Client: My target is a PilZ domain-containing protein from Pseudomonadota: MSTPYPNLKPVLVELRLDEVDSRGGAVAEMIASTARPMALSISPELMWYGFVLNDRGITRITPGTRAHCTISFINHDGAKEVFPCGRVAAFGDGSSTKGLIRIIRFD

The starting binder is a nanobody: EVQLVESGGGLVQAGGSLRLSCAASGFTDGEEVDGWYRQAPGKQRVVVASIEDDDYKHYPDSVKGRFTISRDNAKNTVYLQMNSLKPEDTAVYYCAKFVIGPDKATIHWGQGTQVTVSS

Computed backbone of the complex, before any changes:
């Protein structure tokens, strides 16, 4: 089965999707076809990097769960410069955080 | 203001053990992820252990099974137990506290402690 976005470069990650976002709101299920999350870099500057869930088998992530899955950044090269493997970063929608992302491997 | 102070580094023979401590002081407002990082000469600083607010722990494959992160909330201290040390573990070790609030995230670093593993 192909990935949802076959022209984008894969990145293996661990995602933790929380039940409650950083502003106290309920977190929605993350669905590959509609979700447009962003990872937050704090160095060298505070900036959000957009990504999509891009996995052969995992097409949704339930709030309160962890997943080892494949994503793709819209700006792959930019993200690779600012998200070192193994380091946790926050992710969300650009105004609130909804979970944690850990880069396992850029491919 | 958050301050982090590492201790417990030193010189040890290969196969030996060390326990690093990271004492934290000050107040944070947000979700916290604590971690240990290391930096060898000429290399990037990389994570070797992390512990989340619910005690979920993560290790890269290079140290998994040998390193253990733990936390003592009463002492506001995070530990790294390093066993079966190898010369390639030689580095400056830093603790870090990643604080995630609604609009921003910050990372606080300790000063670092040298670990040297002789062959």
């Amino acid at each position: 089965m192909s990935t949802p976005y076959p022209n984008l470069k894969p990145v293996l990650v661990e995602l933790r999707l929380d039940e409650v976002d950083s502003r106290g709101g309920a977190v929605a299920e993350m669905i590959a076809s509609t979700a447009r999350p962003m990872a937050l870099s704090i160095s060298p500057e505070l900036m959000w990097y957009g990504f999509v869930l891009n996995d052969r088998g995992i097409t949704r992530i339930t709030p309160g769960t962890r997943a080892h899955c494949t994503i793709s950044f819209i700006n792959h090269d930019g993200a690779k410069e600012v998200f070192p493997c193994g380091r946790v970063a926050a992710f969300g929608d650009g105004s609130s955080t909804k979970g944690l992302i850990r880069i396992i491997r850029f491919d | 203001e958050v301050q982090l102070v590492e201790s417990g580094g030193g010189l040890v023979q290969a196969g030996g053990s060390l326990r690093l401590s990271c004492a934290a002081s000050g107040f944070t407002d947000g979700e916290e992820v604590d971690g240990w990082y290391r930096q060898a000469p000429g290399k990037q600083r990389v994570v070797v252990a992390s512990i989340e607010d619910d005690d979920y722990k993560h290790y890269p494959d290079s140290v998994k099974g040998r390193f253990t992160i733990s936390r003592d909330n009463a002492k506001n201290t995070v530990y790294l137990q390093m066993n079966s040390l190898k010369p390639e573990d030689t580095a400056v070790y830093y603790c870090a506290k990643f604080v995630i609030g609604p609009d921003k995230a910050t990372i606080h670093w300790g000063q670092g402690t040298q670990v040297t593993v002789s062959s």

What is the site like?

Consultant: The target's strands present a basic cluster of Arg16, Arg66 and Arg102, with Glu14 nearby. Its Ile42, Val88, Ala90 and Leu100 offer nonpolar surface, and its loops carry Arg23 and Arg87. The binder's acidic CDR2 faces the cluster, while CDR3 covers much of the nonpolar part. Numbering is sequential along each chain, with no antibody scheme. All structures and outcomes here are computed, and none is measured.

Client: The first step changes the binder's lysine 57 to threonine and phenylalanine 98 to leucine. Lys57 has no lasting contact, and Phe98 rests on target Ile42, Val88 and Ala89. Good or bad for binding?

Consultant: Good, by prediction, so this becomes the baseline, the best design so far, on which we build. Thr57 makes no lasting contact either, and Leu98 keeps only target Val88. The contacts don't explain the gain, and neither replacement can take sole credit.

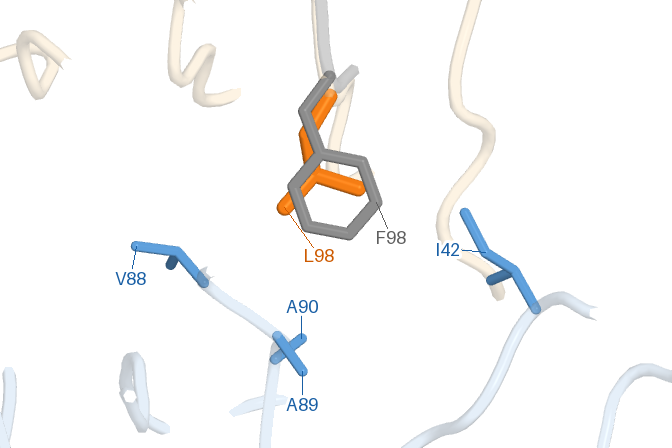
Phenylalanine 98 to leucine, with the old side chain gray, the new one orange, and target Ile42, Val88, Ala89 and Ala90 blue. Here and below, any dashes link polar atoms that lie close in one sampled model; only those that persist from model to model count as bonds in the text.

Client: Take aspartate 53 to serine with lysine 104 to arginine. Asp53 forms a salt bridge with target Arg16, while Lys104 grazes target Leu40 and Leu46. Does the pair impair binding?

Consultant: Yes, predicted binding is severely impaired, and the baseline stays. The binder has no reliable placement. Losing a charged partner for Arg16 is a plausible cause, though the new arginine could contribute.

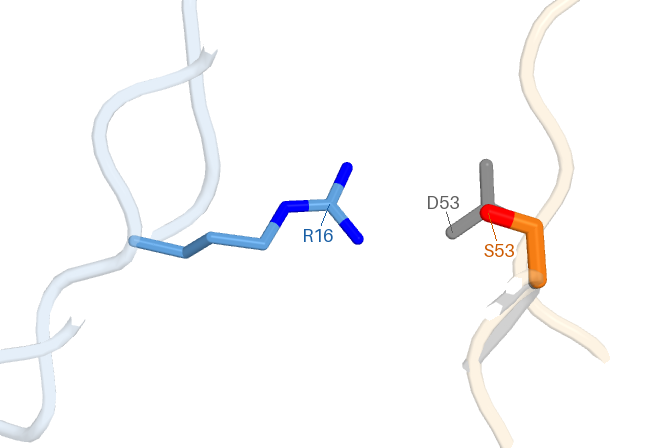
Aspartate 53 to serine, beside target Arg16.

Client: Binder Asp54 pairs with target Arg16 and Arg66, and Gly101 brushes target Ser22 and Thr97. With aspartate 54 to glutamine and glycine 101 to alanine, should I expect to keep, gain or lose binding?

Consultant: Likely to lose it, by a wide margin. No dependable complex emerges. Glutamine removes a charge and alanine restricts the loop backbone, so either might be responsible.

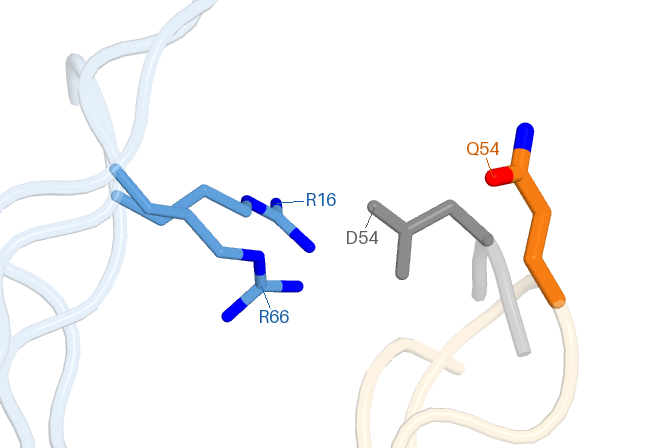
Aspartate 54 to glutamine, with target Arg16 and Arg66.

Client: Rate aspartate 53 to serine combined with alanine 105 to leucine. Asp53 has its bridge to target Arg16, and Ala105 lightly touches target Leu40, Ile42 and Leu46.

Consultant: Very harmful, most likely, leaving the binding position uncertain. Both steps containing Ser53 fare badly, which casts suspicion on it, but neither isolates it. Leucine may also crowd its neighbours.

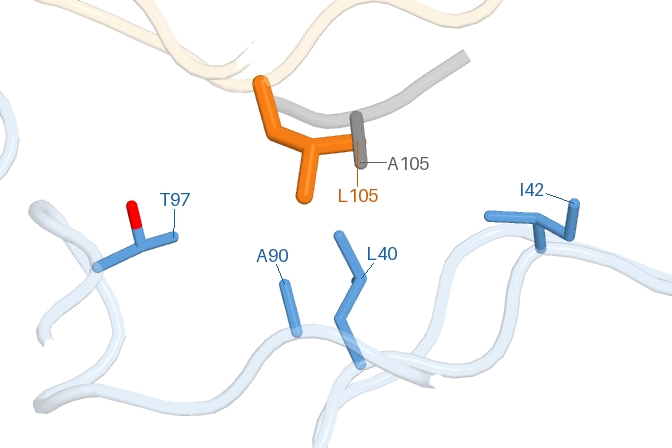
Alanine 105 to leucine, among target Leu40, Ile42, Ala90 and Thr97.

Client: Binder His58 lies against target Arg102. Is histidine 58 to tyrosine deleterious to binding?

Consultant: No, it is predicted to be advantageous, and it joins the baseline. Tyr58 keeps that contact and also reaches target Gly86, perhaps because the larger ring covers more surface.

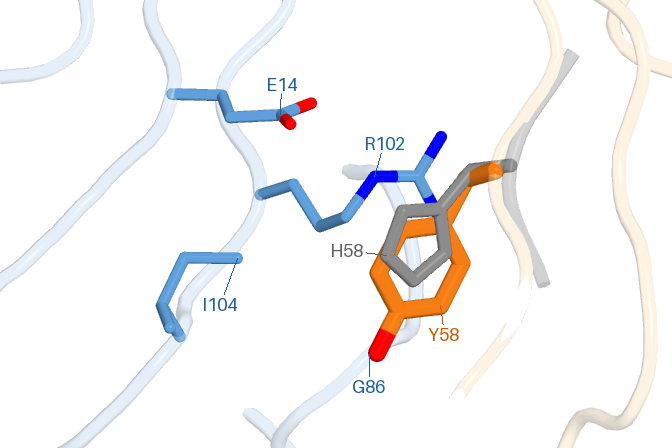
Histidine 58 to tyrosine, near target Gly86 and Arg102.

Client: Now tyrosine 58 to leucine and threonine 106 to isoleucine. Tyr58 covers target Gly86 and Arg102, and Thr106 just reaches target Ile42. Good or bad?

Consultant: Very bad, in the prediction, with no trustworthy arrangement of the two proteins. A flat ring may suit the flat end of Arg102 better than leucine does, but Ile106 could share the blame.

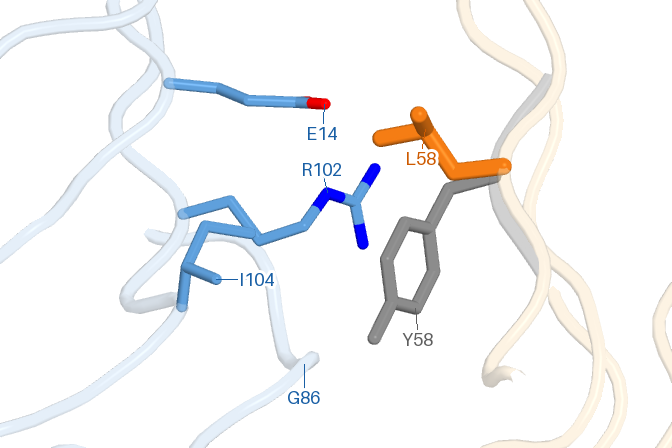
Tyrosine 58 to leucine, overlaid on the earlier pose near target Gly86 and Arg102.

Client: Binder Ile100 sits on target Ala90 and Thr97, and Asp103 bridges to target Arg23. Does isoleucine 100 to threonine with aspartate 103 to isoleucine impair binding?

Consultant: Yes, modelled binding is impaired. Thr100 only skims those partners, and Ile103 makes glancing contact with target Arg23, Trp48 and Ser95. Binder Glu32 also takes over from Glu31 at target Arg16. Looser packing, the missing Arg23 bridge or both could explain the decline.

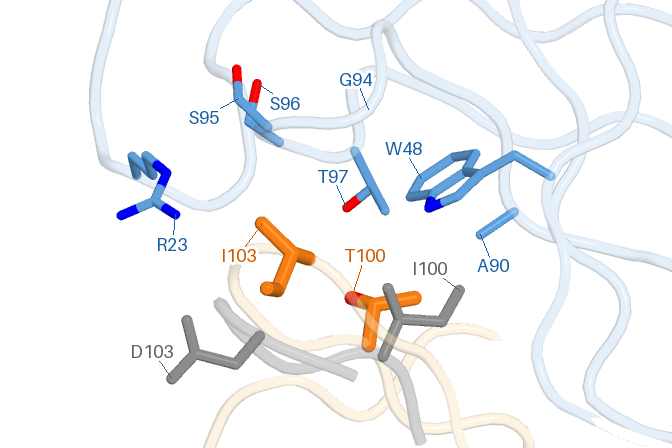
Isoleucine 100 to threonine and aspartate 103 to isoleucine, with target Arg23, Trp48, Ala90 and Thr97.

Client: Binder Val33 touches target Val88. Is valine 33 to phenylalanine expected to keep, gain or lose binding?

Consultant: Likely to lose a great deal. The binder cannot be placed with confidence, which suggests too little room for a ring there.

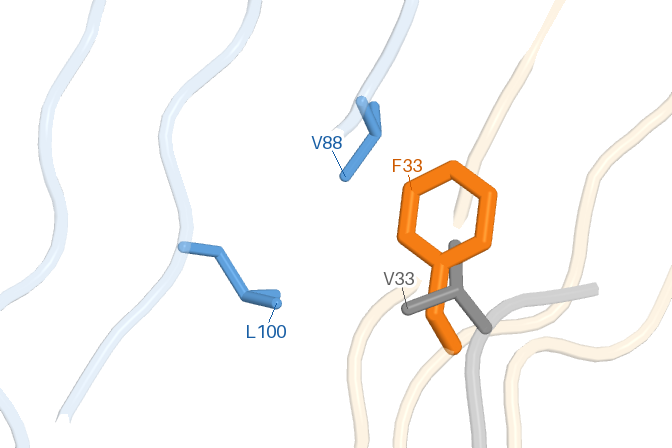
Valine 33 to phenylalanine, beside target Val88 and Leu100.

Client: How would you rate aspartate 54 to tyrosine? Asp54 is bridged to target Arg16 and Arg66.

Consultant: Strongly harmful, most likely, and no convincing pose remains. This replacement comes alone, so position 54 itself matters. Presumably a bulky neutral ring cannot stand in for a small carboxylate shared by two arginines.

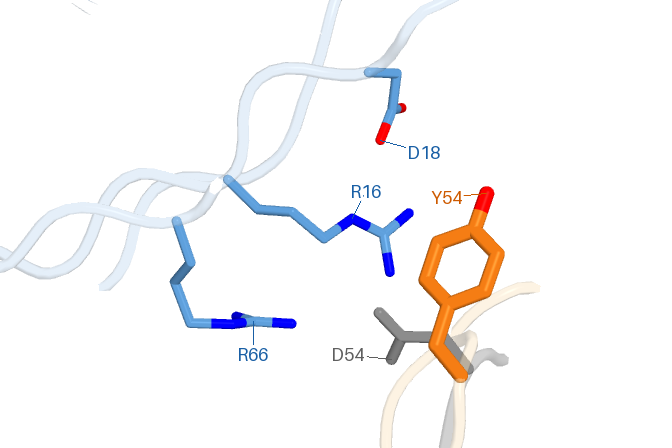
Aspartate 54 to tyrosine, overlaid on the earlier pose by target Arg16, Asp18 and Arg66.

Client: Is valine 33 to phenylalanine plus tyrosine 56 to arginine deleterious? Val33 meets target Val88, while Tyr56 hydrogen-bonds to target Glu14 and lies against it and Arg66.

Consultant: Yes, it is predicted to be highly deleterious, with no clear binding position. Phe33 does that alone, so we learn little about Arg56.

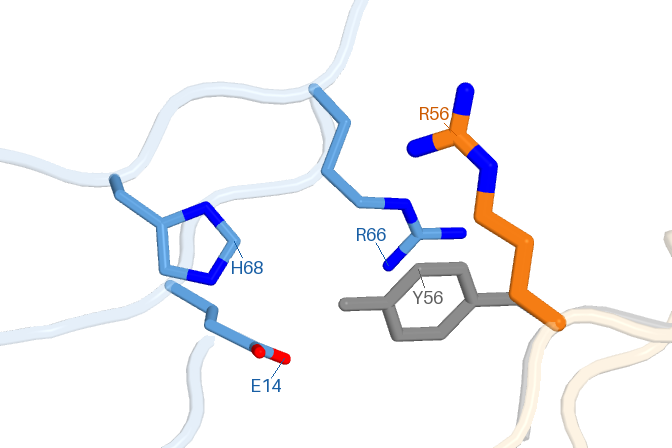
Tyrosine 56 to arginine, overlaid on the earlier pose by target Glu14, Arg66 and His68.

Client: And tyrosine 56 to leucine alone, replacing that ring on target Glu14 and Arg66: good or bad?

Consultant: Very bad for computed binding. The interface becomes too uncertain to read. Leucine is nonpolar but has neither ring nor hydroxyl, so hydrophobicity alone seems insufficient.

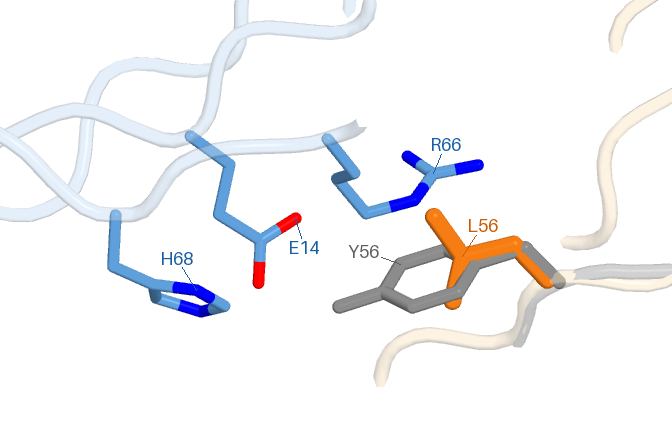
Tyrosine 56 to leucine, set on the earlier pose with target Glu14, Arg66 and His68.

Client: Binder Glu31 pairs with target Arg16 but sits near the like charge of target Asp18. Does glutamate 31 to tyrosine impair binding?

Consultant: No, predicted binding is left about the same, and the baseline keeps Glu31. Tyr31 leans on target Leu100. Giving up an attraction and a repulsion while adding some packing may roughly balance out.

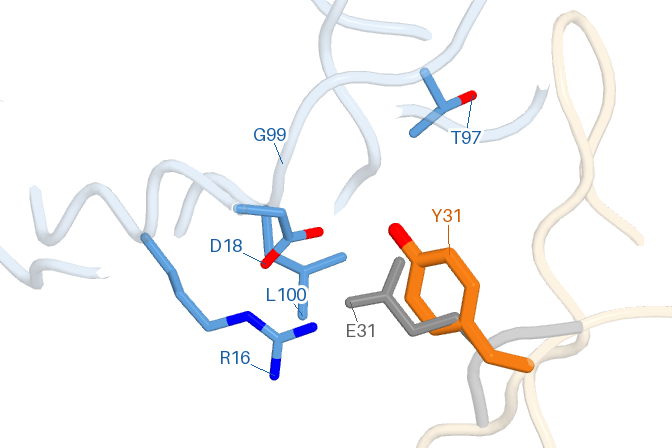
Glutamate 31 to tyrosine, with target Arg16, Asp18 and Leu100.

Client: Would isoleucine 100 to methionine keep, gain or lose binding? The isoleucine rests on target Ala90 and Thr97.

Consultant: Likely to lose binding. Met100 retains both partners, and both it and binder Val33 gain contact with target Leu100. However, binder Glu31 loses its bridge to target Arg16, and binder Leu98 leaves target Val88. The longer chain may shift the fit, so local gains come at a cost elsewhere.

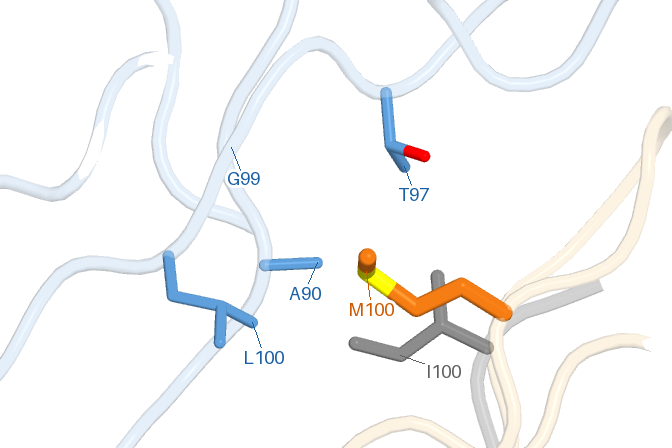
Isoleucine 100 to methionine, against target Ala90, Thr97 and Leu100.

Client: Rate tyrosine 56 to glutamine, given the tyrosine's hydrogen bond to target Glu14 and its contact with target Arg66.

Consultant: Very harmful, most likely, with no credible docking position. Glutamine can form hydrogen bonds, but apparently that ability cannot replace the ring's shape and reach.

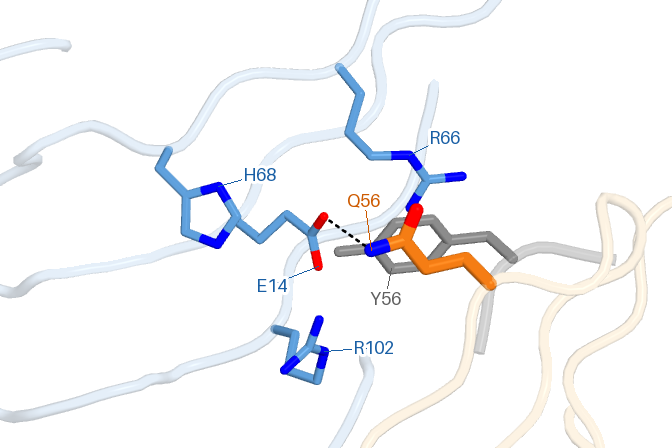
Tyrosine 56 to glutamine, near target Glu14, Arg66, His68 and Arg102.

Client: Is tyrosine 56 to serine deleterious, at that same contact with target Glu14 and Arg66?

Consultant: Yes, severely so in the prediction, and the placement is again unreliable. Serine has a hydroxyl, but probably holds it too far from Glu14 and offers Arg66 little surface.

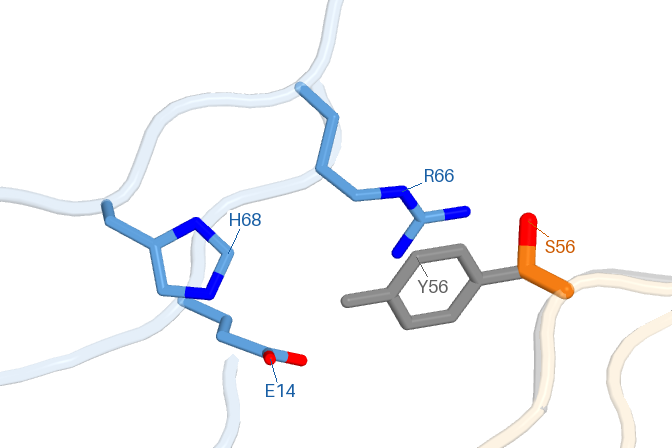
Tyrosine 56 to serine, overlaid on the earlier pose with target Glu14, Arg66 and His68.

Client: Consider lysine 104 to leucine and isoleucine 107 to glutamate. In this baseline Lys104 has no persistent contact, and Ile107 touches target Ile42. Good or bad?

Consultant: Very good for predicted binding, and both enter the baseline. Leu104 lies on target Trp48, while Glu107 keeps Ile42 and forms a salt bridge with target Arg87. Binder Tyr37 now meets Arg87 too, and binder Val33 reaches target Leu100. Each replacement seems to suit its surroundings, but their shares cannot be separated.

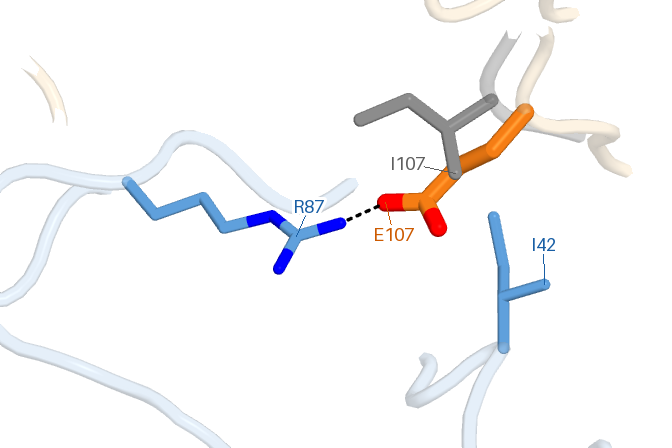
Isoleucine 107 to glutamate, with target Ile42 and Arg87.

Client: Does tyrosine 58 to phenylalanine with leucine 98 to glycine impair binding? Tyr58 contacts target Gly86 and Arg102, and Leu98 contacts target Val88.

Consultant: Yes, modelled binding is greatly impaired. Phe58 keeps both partners, but Gly98 has none. Binder Val33 also loses target Leu100, and binder Ile100 loses target Thr97. That points toward a cavity or extra flexibility at 98, although the step doesn't isolate it.

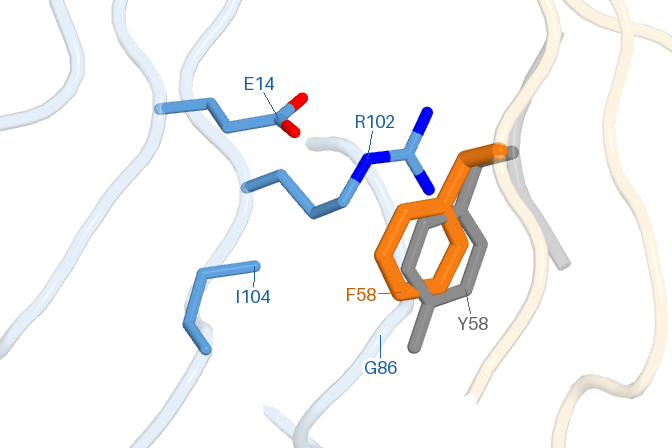
Tyrosine 58 to phenylalanine, beside target Gly86 and Arg102.

Client: Binder Pro102 makes a backbone hydrogen bond to target Arg23, and Glu107 engages target Ile42 and Arg87. Would proline 102 to arginine with glutamate 107 to leucine keep, gain or lose binding?

Consultant: Likely to lose binding. The binder's new Arg102 lies against target Arg23, its backbone bonding to target Ser22. Leu107 keeps Ile42 but cannot form the salt bridge. That loss is a reasonable explanation, as is giving up proline's rigidity.

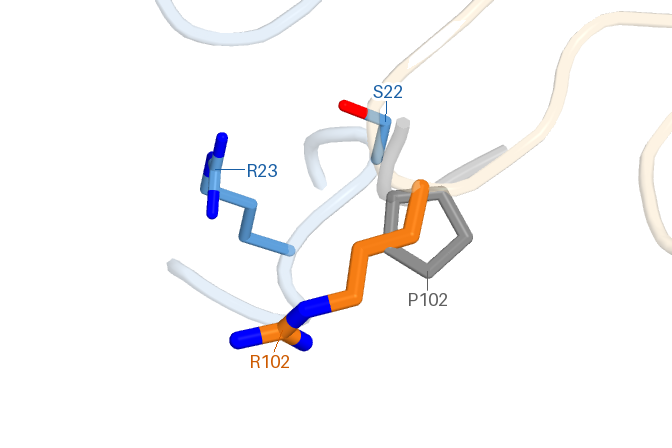
Proline 102 to arginine, near target Ser22 and Arg23.

Client: Is reverting tyrosine 58 to histidine deleterious? The tyrosine still covers target Gly86 and Arg102.

Consultant: No, it is predicted to be about neutral, and the baseline retains Tyr58. His58 keeps only target Arg102. Tyrosine's earlier advantage may depend on the rest of the interface, though the contacts don't show why.

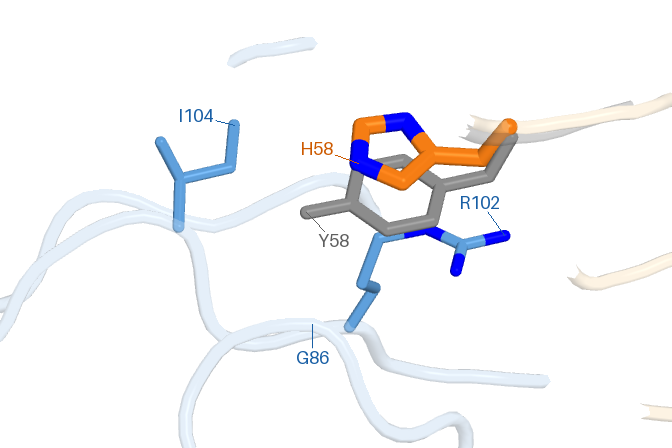
Tyrosine 58 to histidine, with target Gly86, Arg102 and Ile104.

Client: Which design is best overall?

Consultant: The one carrying lysine 57 to threonine, histidine 58 to tyrosine, phenylalanine 98 to leucine, lysine 104 to leucine and isoleucine 107 to glutamate. It is predicted to be far better than the start, with a confidently modelled interface.

Its sequence is: EVQLVESGGGLVQAGGSLRLSCAASGFTDGEEVDGWYRQAPGKQRVVVASIEDDDYTYYPDSVKGRFTISRDNAKNTVYLQMNSLKPEDTAVYYCAKLVIGPDLATEHWGQGTQVTVSS

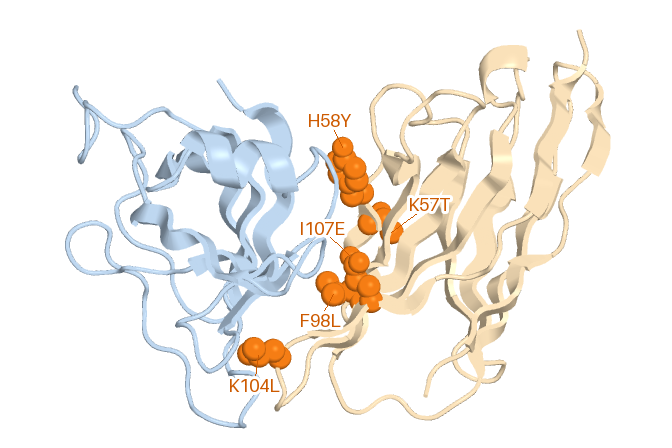
The whole final complex, with the target pale blue, the binder pale orange, and side chains that differ from the start as orange spheres.

Client: What does this target want from a binder?

Consultant: The predictions favor an acidic CDR2, with Glu52, Asp53 and Asp54 facing the target's cluster of Arg16, Arg66 and Arg102. The evidence is most direct for Asp54. Alongside, they favor binder Tyr56 against target Glu14 and Arg66, and a ring at binder position 58 over target Arg102, where tyrosine and histidine both serve in the final setting.

On the nonpolar surface, they favor modest aliphatic side chains: binder Val33 and Leu98 on target Val88, and binder Ile100 on target Ala90 and Thr97. They strongly favor the binder pair Leu104 and Glu107, which reach target Trp48 and Arg87 respectively. Binder position 31 accepts either glutamate or tyrosine.

The predictions argue against removing CDR2's negative charges, giving up the tyrosine at 56, or putting phenylalanine at 33 or methionine at 100. Glycine at 98 and threonine at 100 also look best avoided, though each appears only with a second replacement.